The starting design is a nanobody modelled against the largely helical surface of a CsbD-like domain-containing protein from Actinomycetes.

Target sequence: MSTGDKIEHKAEEAEGRIKKNLGDAGDDPEMEAEGRREILAAEAKQAGDKVKDVAEDVKDKGEDMVDKMRDRNR

Starting nanobody: QVQLVESGGGLVQAGGSLRLSCAASGSLFSRAHMGWYRQAPGKQRELVAAINRNGATGYADSVKGRFTISRDNAKNTVYLQMNSLKPGDTAVYYCNLLYLSPYSKEDYWGQGTQVTVSS

In silico complex, binder last:
């Protein structure tokens, strides 16, 4: 995960908090819900980035093991 | 279906003021939420100020007390009054129209207007 992706998720979360507060203050439940959805989406993206990091680590270890097996068969 | 045209950008000295305008075509304006976003070179787009269809406003922490968003439904226009400008406010500013209903979300963007704040 790049640093740019992490900053983008925080900008999305900040946007959602503004919209949620705007909807709450203005008695506008559709805007409040939109803000809440954006917050949750940003949080889900951060969680997905952590899953990708783990999957890449598992993949790298598997590739390393396969390379060691190929070297033995030379 | 909706076109948004921003104006009012330009070069201004730090401490100065600018007023941005965004004129909207079509019939959705009075039922829509309006927003101003900005994107500086090398940075992500961020929401700066928003005003909902009933006139309530919200601001990013970085601009509270300096920027004021307002709307004129008779002219289909949203404004951003920017005071006490800083070099860090330099960016392309985009007008956004967001229409929300139980069944749809419609999101429209202008082409942007450059704001440059010199020291």
């Amino acid at each position: 995960m790049s640093t740019g992706d992490k900053i983008e998720h925080k900008a999305e979360e900040a946007e959602g908090r503004i919209k949620k507060n705007l909807g709450d203050a203005g008695d506008d439940p559709e805007m409040e819900a939109e803000g809440r959805r954006e917050i949750l989406a940003a949080e889900a993206k951060q969680a997905g980035d952590k899953v990708k990091d783990v999957a890449e680590d598992v993949k790298d270890k598997g590739e390393d093991m396969v390379d060691k097996m190929r070297d033995r068969n030379r | 279906q909706v076109q948004l045209v921003e104006s009012g950008g330009g070069l201004v000295q730090a401490g100065g003021s600018l007023r941005l305008s965004c004129a909207a075509s079509g019939s959705l304006f009075s039922r829509a939420h309006m927003g101003w976003y900005r994107q500086a070179p090398g940075k992500q787009r961020e929401l700066v100020a928003a005003i909902n269809r009933n006139g309530a406003t919200g601001y990013a922490d970085s601009v509270k007390g300096r920027f004021t968003i307002s709307r004129d439904n008779a002219k289909n226009t949203v404004y951003l009054q920017m005071n006490s400008l800083k070099p860090g406010d330099t960016a392309v500013y985009y007008c956004n129209l967001l229409y929300l209903s139980p069944y749809s979300k419609e999101d429209y963007w202008g082409q942007g207007t450059q704001v440059t704040v010199s020291s």

Numbering is sequential along each chain, not by an antibody scheme. The nanobody's framework residues Tyr37, Gln44 and Leu47 together meet target Glu8, Glu15, Ile18 and Lys19. His33 in CDR1 rests on target Met31, CDR2 reaches target Leu22, Gly26, Asp28 and Glu30, and CDR3 covers target Glu30, Met31 and Glu34.

All structures and effects on binding here come from calculation, not experiment. Each variant carries swaps in the nanobody and is compared with the parent, the best design so far.

What does p.Asn52Met/p.Tyr59Gly do in CDR2?

Prediction: The pair is strongly disfavored by the calculation. In the parent, Asn52 lies against target Leu22 and Tyr59 grazes target Ile18. The variant cannot be placed reliably, so neither swap can be singled out.

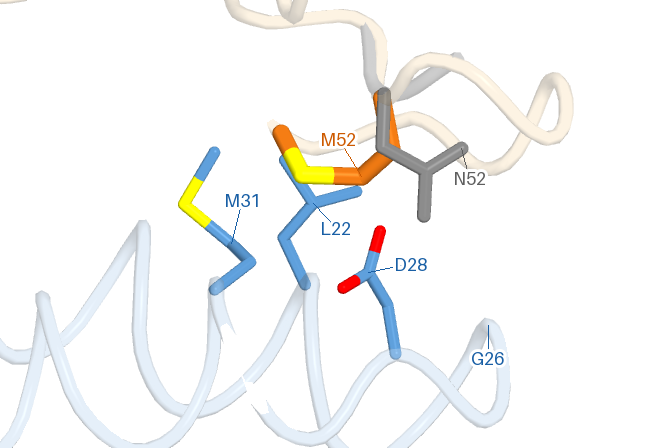
The p.Asn52Met swap is overlaid on the parent's pose near target Leu22 and Asp28, with the old side chain gray, the new one orange and target residues blue. Dashes in these pictures mark polar contacts in a single prediction; the text counts only contacts that most of the models share.

How does p.Asn54Arg/p.Leu100Arg, spanning CDR2 and CDR3, fare?

Prediction: It is predicted to weaken binding. Asn54 hydrogen-bonds to the backbone of target Gly26, and Leu100 sits against target Glu30, Met31 and Glu34. No dependable pose emerges with the arginines, suggesting that positive charge near acidic residues is not enough.

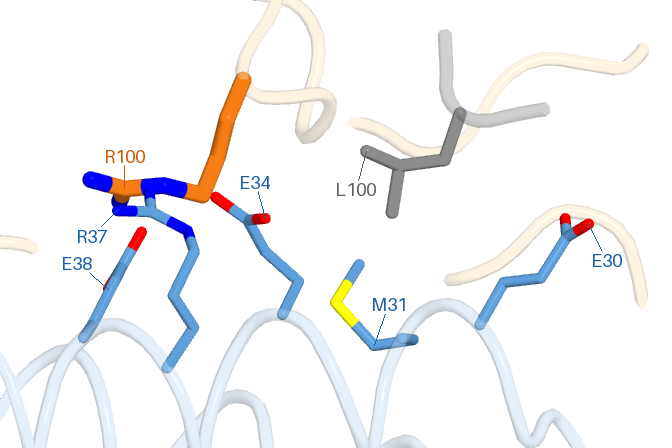
Laid onto the parent's pose, p.Leu100Arg appears with target Glu30, Met31, Glu34 and Arg37.

What follows from p.His33Asn/p.Lys105Ser in CDR1 and CDR3?

Prediction: The calculation disfavors it. The new pose is uncertain, but serine cannot keep Lys105's salt bridge to target Glu34, and asparagine offers target Met31 less surface than histidine. Either loss could matter.

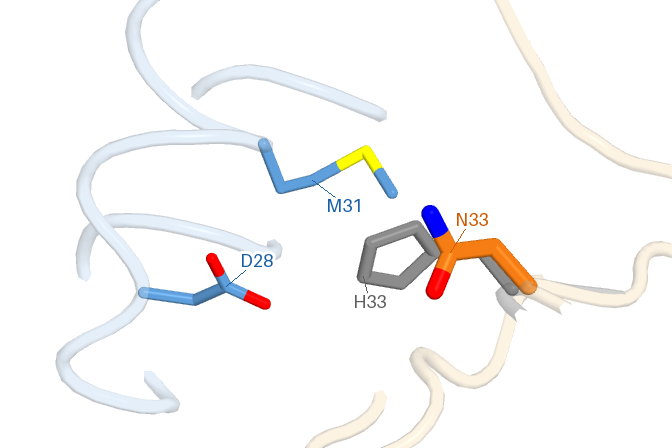
The p.His33Asn swap is shown with target Asp28 and Met31.

What about p.Gly58Leu alone, in CDR2?

Prediction: This swap is predicted to be deleterious. Gly58 only skims target Ile18 and Leu22. Leucine might seem to suit those hydrophobic neighbors, yet the variant has no trustworthy pose, perhaps because the site needs glycine's small size or backbone freedom.

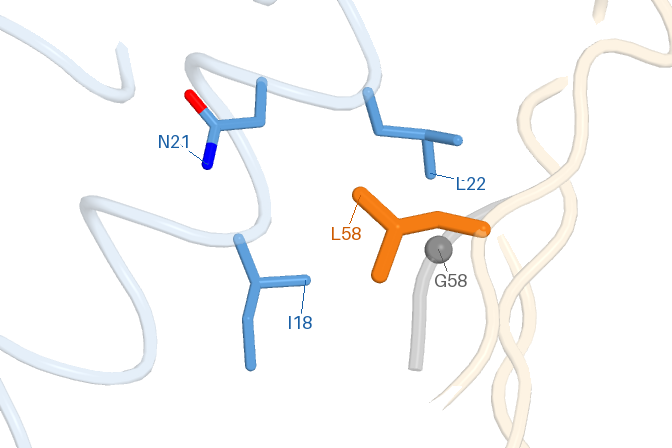
Target Ile18, Asn21 and Leu22 are drawn beside p.Gly58Leu.

How does p.Thr57Trp/p.Leu100Glu, in CDR2 and CDR3, compare?

Prediction: Binding is predicted to weaken greatly. Thr57 has only a glancing contact with target Leu22, while Leu100 lies against target Glu30, Met31 and Glu34. Repulsion between glutamates and tryptophan's bulk are plausible causes, but the new contacts are unresolved.

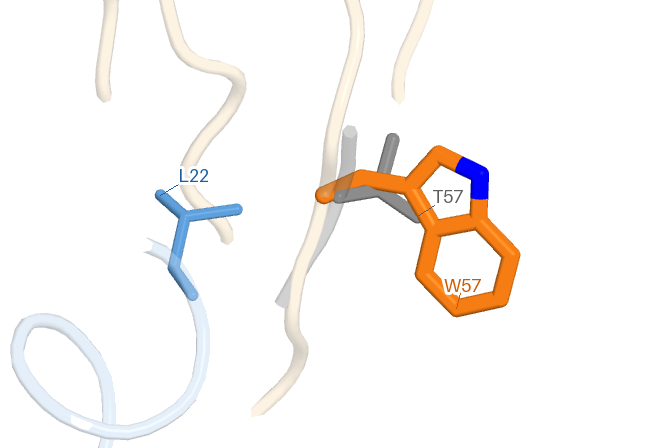
The p.Thr57Trp swap is superimposed on the parent's pose beside target Leu22.

Does p.Tyr59Leu in CDR2 change anything?

Prediction: It is predicted to be neutral, and the parent stays. Both side chains merely brush target Ile18, so the aromatic ring seems to contribute little.

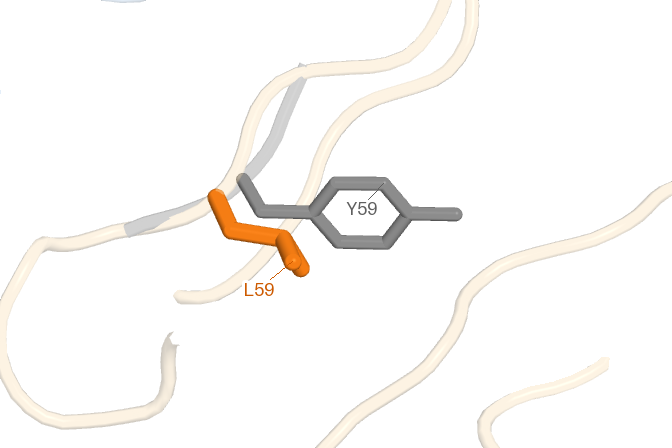
The p.Tyr59Leu swap is shown with no target residue close enough to draw.

What is the effect of p.Ser101Thr in CDR3?

Prediction: It is predicted to strengthen binding and is carried forward. Threonine, like serine, scarcely reaches target Glu30, but the nanobody's neighboring Pro102 now rests against that glutamate. The branched side chain may help indirectly by shaping the loop.

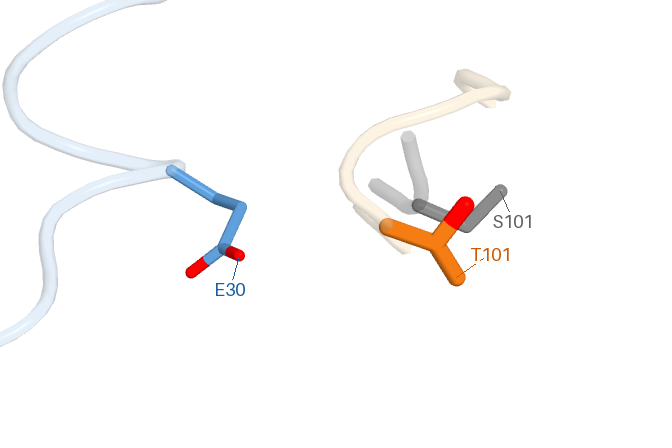
The p.Ser101Thr swap appears beside target Glu30.

How does p.Gly58Leu behave in this new parent?

Prediction: It is strongly disfavored by the calculation. Glycine's light contact with target Ile18 and Leu22 again gives way to an unreliable pose, so Thr101 apparently does nothing to accommodate leucine here.

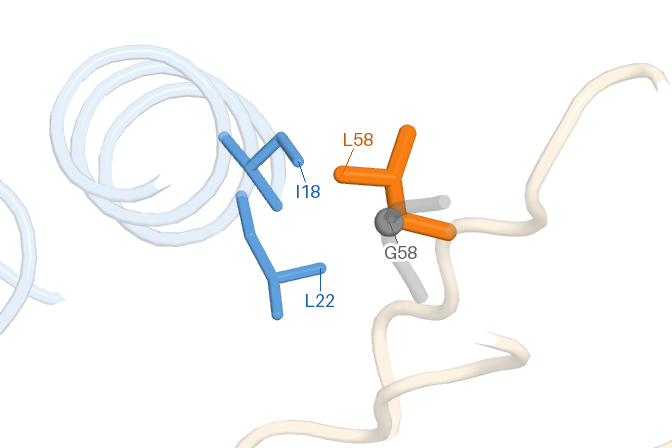
Target Ile18 and Leu22 are shown with p.Gly58Leu.

And p.Gly58Ala/p.Thr101Val?

Prediction: This pair is predicted to weaken binding. Ala58 settles against target Ile18, Asn21 and Leu22, while Val101 grazes target Glu34 instead of Glu30. The nanobody shifts, bringing its Leu98 onto target Lys19. However, His33 loses a hydrogen bond to target Asp28, and Tyr37 loses both its packing against target Glu15 and its hydrogen bond to target Lys19. Those losses seem to outweigh the local gains.

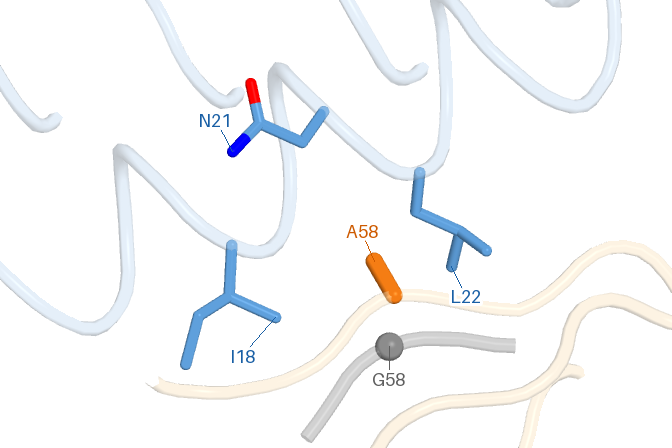
The p.Gly58Ala swap is drawn with target Ile18, Asn21 and Leu22.

What happens with p.Asn52Ile/p.Leu98Asp in CDR2 and CDR3?

Prediction: The combination is predicted to be highly deleterious. The parent's Asn52 contacts target Leu22 and its Leu98 contacts target Met31, whereas the variant finds no convincing placement. Aspartate is probably a poor partner for methionine, and isoleucine gives up asparagine's ability to hydrogen-bond.

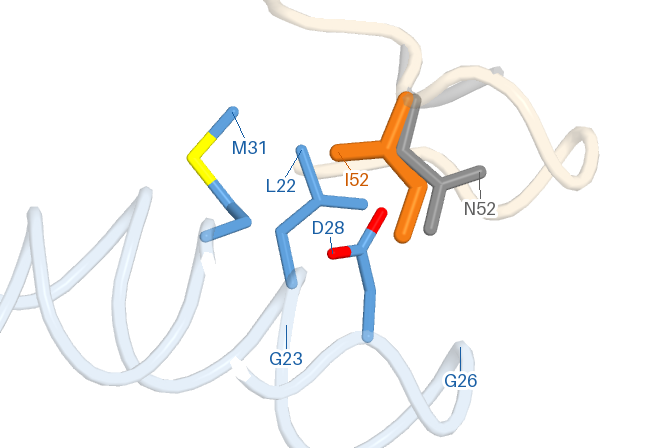
Overlaid on the parent's pose, p.Asn52Ile is shown with target Leu22, Asp28 and Met31.

Where does p.Leu98Lys/p.Leu100Gln, within CDR3, lead?

Prediction: It is predicted to weaken binding sharply. Both leucines lie against target Met31. Their polar replacements may break up this hydrophobic patch, although the new pose is too uncertain to show it.

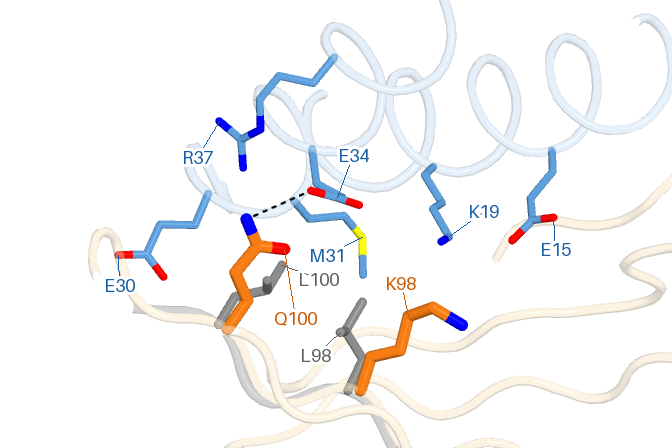
The p.Leu98Lys/p.Leu100Gln swaps appear with target Lys19, Glu30, Met31 and Glu34.

What of p.Leu98Phe/p.Leu100Lys at the same positions?

Prediction: The calculation heavily disfavors this pair too. No reliable arrangement replaces the leucines' packing around target Met31. Phenylalanine stays hydrophobic but changes shape, and lysine adds charge, so either could be responsible.

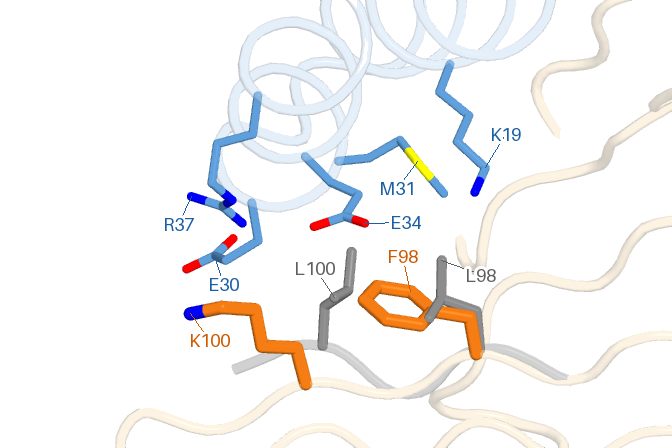
Set onto the parent's pose, p.Leu98Phe/p.Leu100Lys is drawn with target Lys19, Glu30, Met31 and Glu34.

How does p.His33Met/p.Ile51Val, in CDR1 and CDR2, turn out?

Prediction: It is predicted to be beneficial and becomes the parent. Met33 gives up histidine's hydrogen bond to target Asp28 but extends its packing from target Met31 to Lys19 and Leu22. The nanobody's Asn52 now bonds to that aspartate instead. Val51 loses isoleucine's faint touch on target Leu22, and Leu47 no longer lies against target Lys19. Methionine's flexible, nonpolar chain plausibly suits this patch, but neither swap is tested alone.

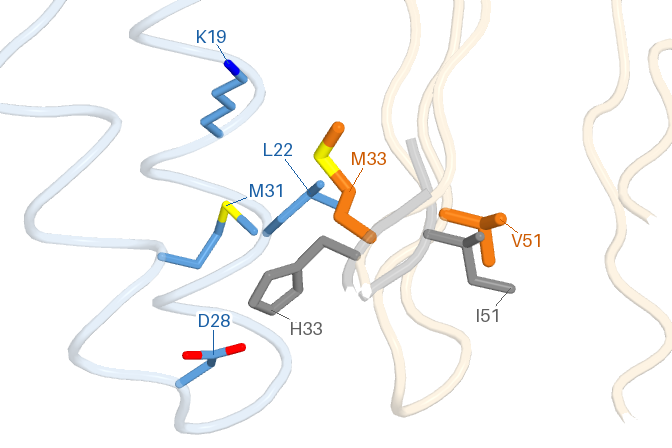
The p.His33Met/p.Ile51Val swaps are shown with target Lys19, Leu22, Asp28 and Met31.

What does p.Arg53Tyr do in CDR2?

Prediction: The swap is predicted to be neutral and is not kept. Arginine's salt bridge to target Asp28 becomes tyrosine packing against the same residue, apparently an even trade.

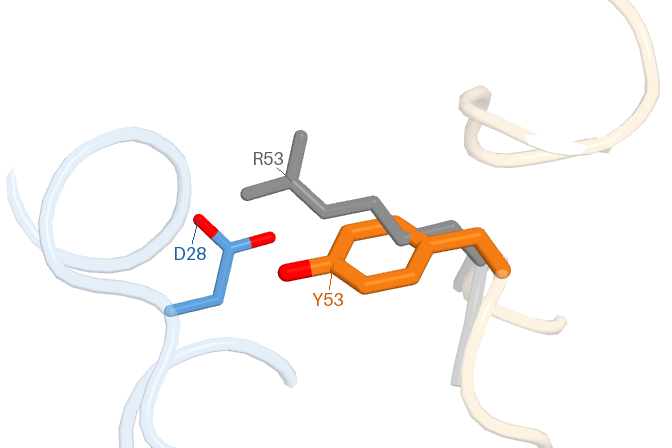
Target Asp28 is drawn beside p.Arg53Tyr.

What comes of p.Ala56Leu/p.Thr101Lys in CDR2 and CDR3?

Prediction: Much weaker binding is predicted. Ala56 lightly touches target Leu22 and Ala25, as Thr101 does target Glu30. These marginal contacts do not explain so large a drop, and the variant's placement is unresolved.

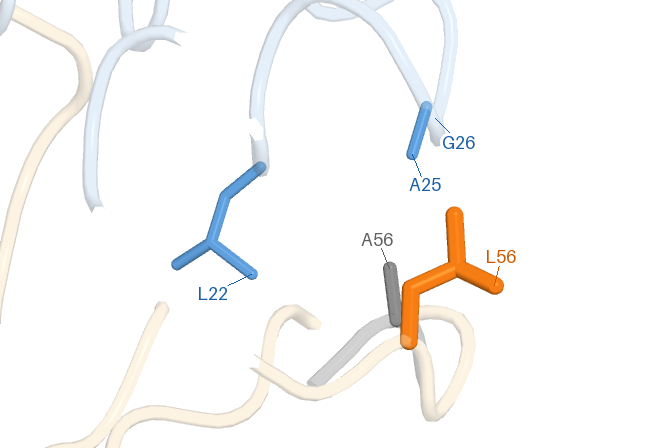
The p.Ala56Leu swap is overlaid on the parent's pose with target Leu22, Ala25 and Gly26.

How does p.Arg53Trp/p.Gly58Val, within CDR2, perform?

Prediction: It is predicted to be strongly deleterious. Tryptophan cannot keep the salt bridge to target Asp28, valine adds bulk near target Ile18 and Leu22, and no credible pose results. Every variant replacing Gly58 has fared poorly, which casts suspicion on valine without clearing tryptophan.

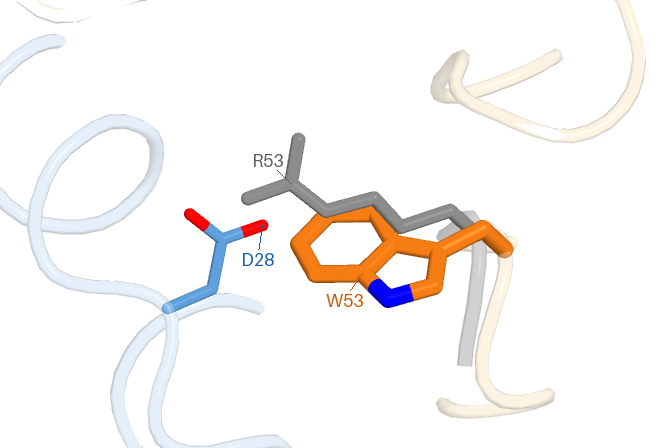
Superimposed on the parent's pose, p.Arg53Trp appears beside target Asp28.

What about p.Arg53Tyr/p.Ala56Ile in the same loop?

Prediction: The calculation favors it, and both swaps are carried forward. In place of the salt bridge, Tyr53 both rests against target Asp28 and hydrogen-bonds to it. Ile56 keeps light contact with target Leu22 and Ala25 and also reaches target Gly26. Since tyrosine alone is predicted to be neutral, Ile56 appears to make the difference, perhaps by helping to position Tyr53.

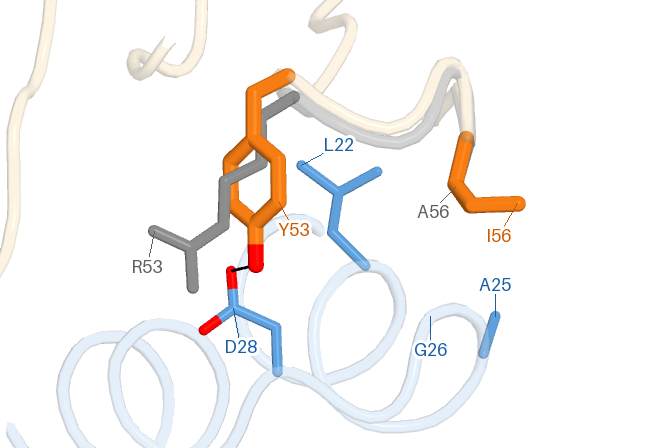
The p.Arg53Tyr/p.Ala56Ile swaps are drawn with target Leu22, Ala25, Gly26 and Asp28.

What results from p.Asn54His/p.Leu98Met in CDR2 and CDR3?

Prediction: It is predicted to weaken binding greatly. Met98 retains leucine's contacts with target Lys19 and Met31, but His54 loses the hydrogen bond to target Gly26's backbone. Although Ile56 now presses against target Leu22, Asn52 and Tyr53 both lose their hydrogen bonds to target Asp28. Disruption of this polar network is the likely cause, though the swaps are not separated.

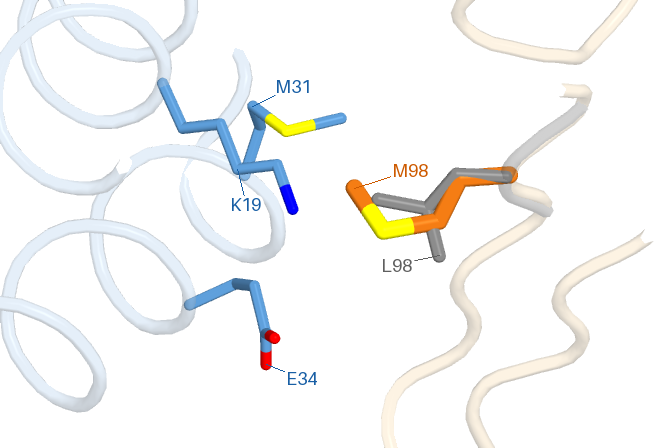
The p.Leu98Met swap is shown with target Lys19, Met31 and Glu34.

The best design overall carries p.His33Met/p.Ile51Val/p.Arg53Tyr/p.Ala56Ile/p.Ser101Thr. The calculation strongly favors it over the start, with moderate confidence in its modelled interface.

Final nanobody: QVQLVESGGGLVQAGGSLRLSCAASGSLFSRAMMGWYRQAPGKQRELVAAVNYNGITGYADSVKGRFTISRDNAKNTVYLQMNSLKPGDTAVYYCNLLYLTPYSKEDYWGQGTQVTVSS

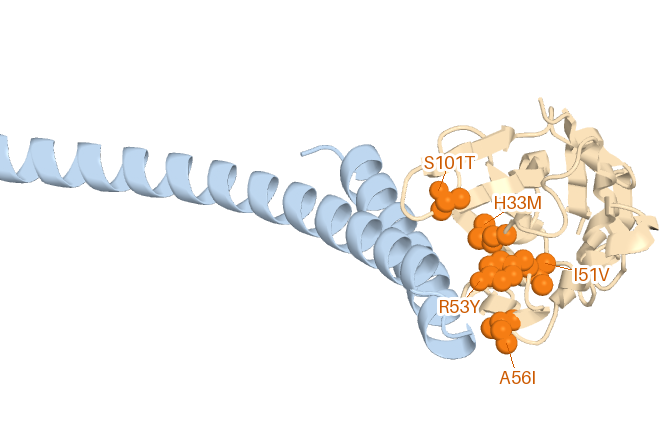
The whole final complex shows the target in pale blue and the nanobody in pale orange, with side chains that differ from the start as orange spheres.

Against this target, the predictions favor a nonpolar center bordered by well-placed polar groups. Nanobody Met33, Leu98 and Leu100 cover target Met31 and nearby side chains. In CDR2, Asn52 and Tyr53 supply hydrogen bonds to target Asp28, and Asn54 to the backbone of target Gly26. Framework Tyr37, Gln44 and Leu47, never varied here, hold the target's helical stretch from Glu8 to Lys19, while the nanobody's positive Lys105 pairs with target Glu34. At the rim, the branched Ile56 and Thr101 are favored, possibly for positioning their neighbors.

The predictions argue against adding a side chain at nanobody Gly58. They also disfavor variants that put charged or polar residues at 98 or 100, or that replace Asn52, Asn54 or Lys105, though that evidence comes entirely from paired swaps.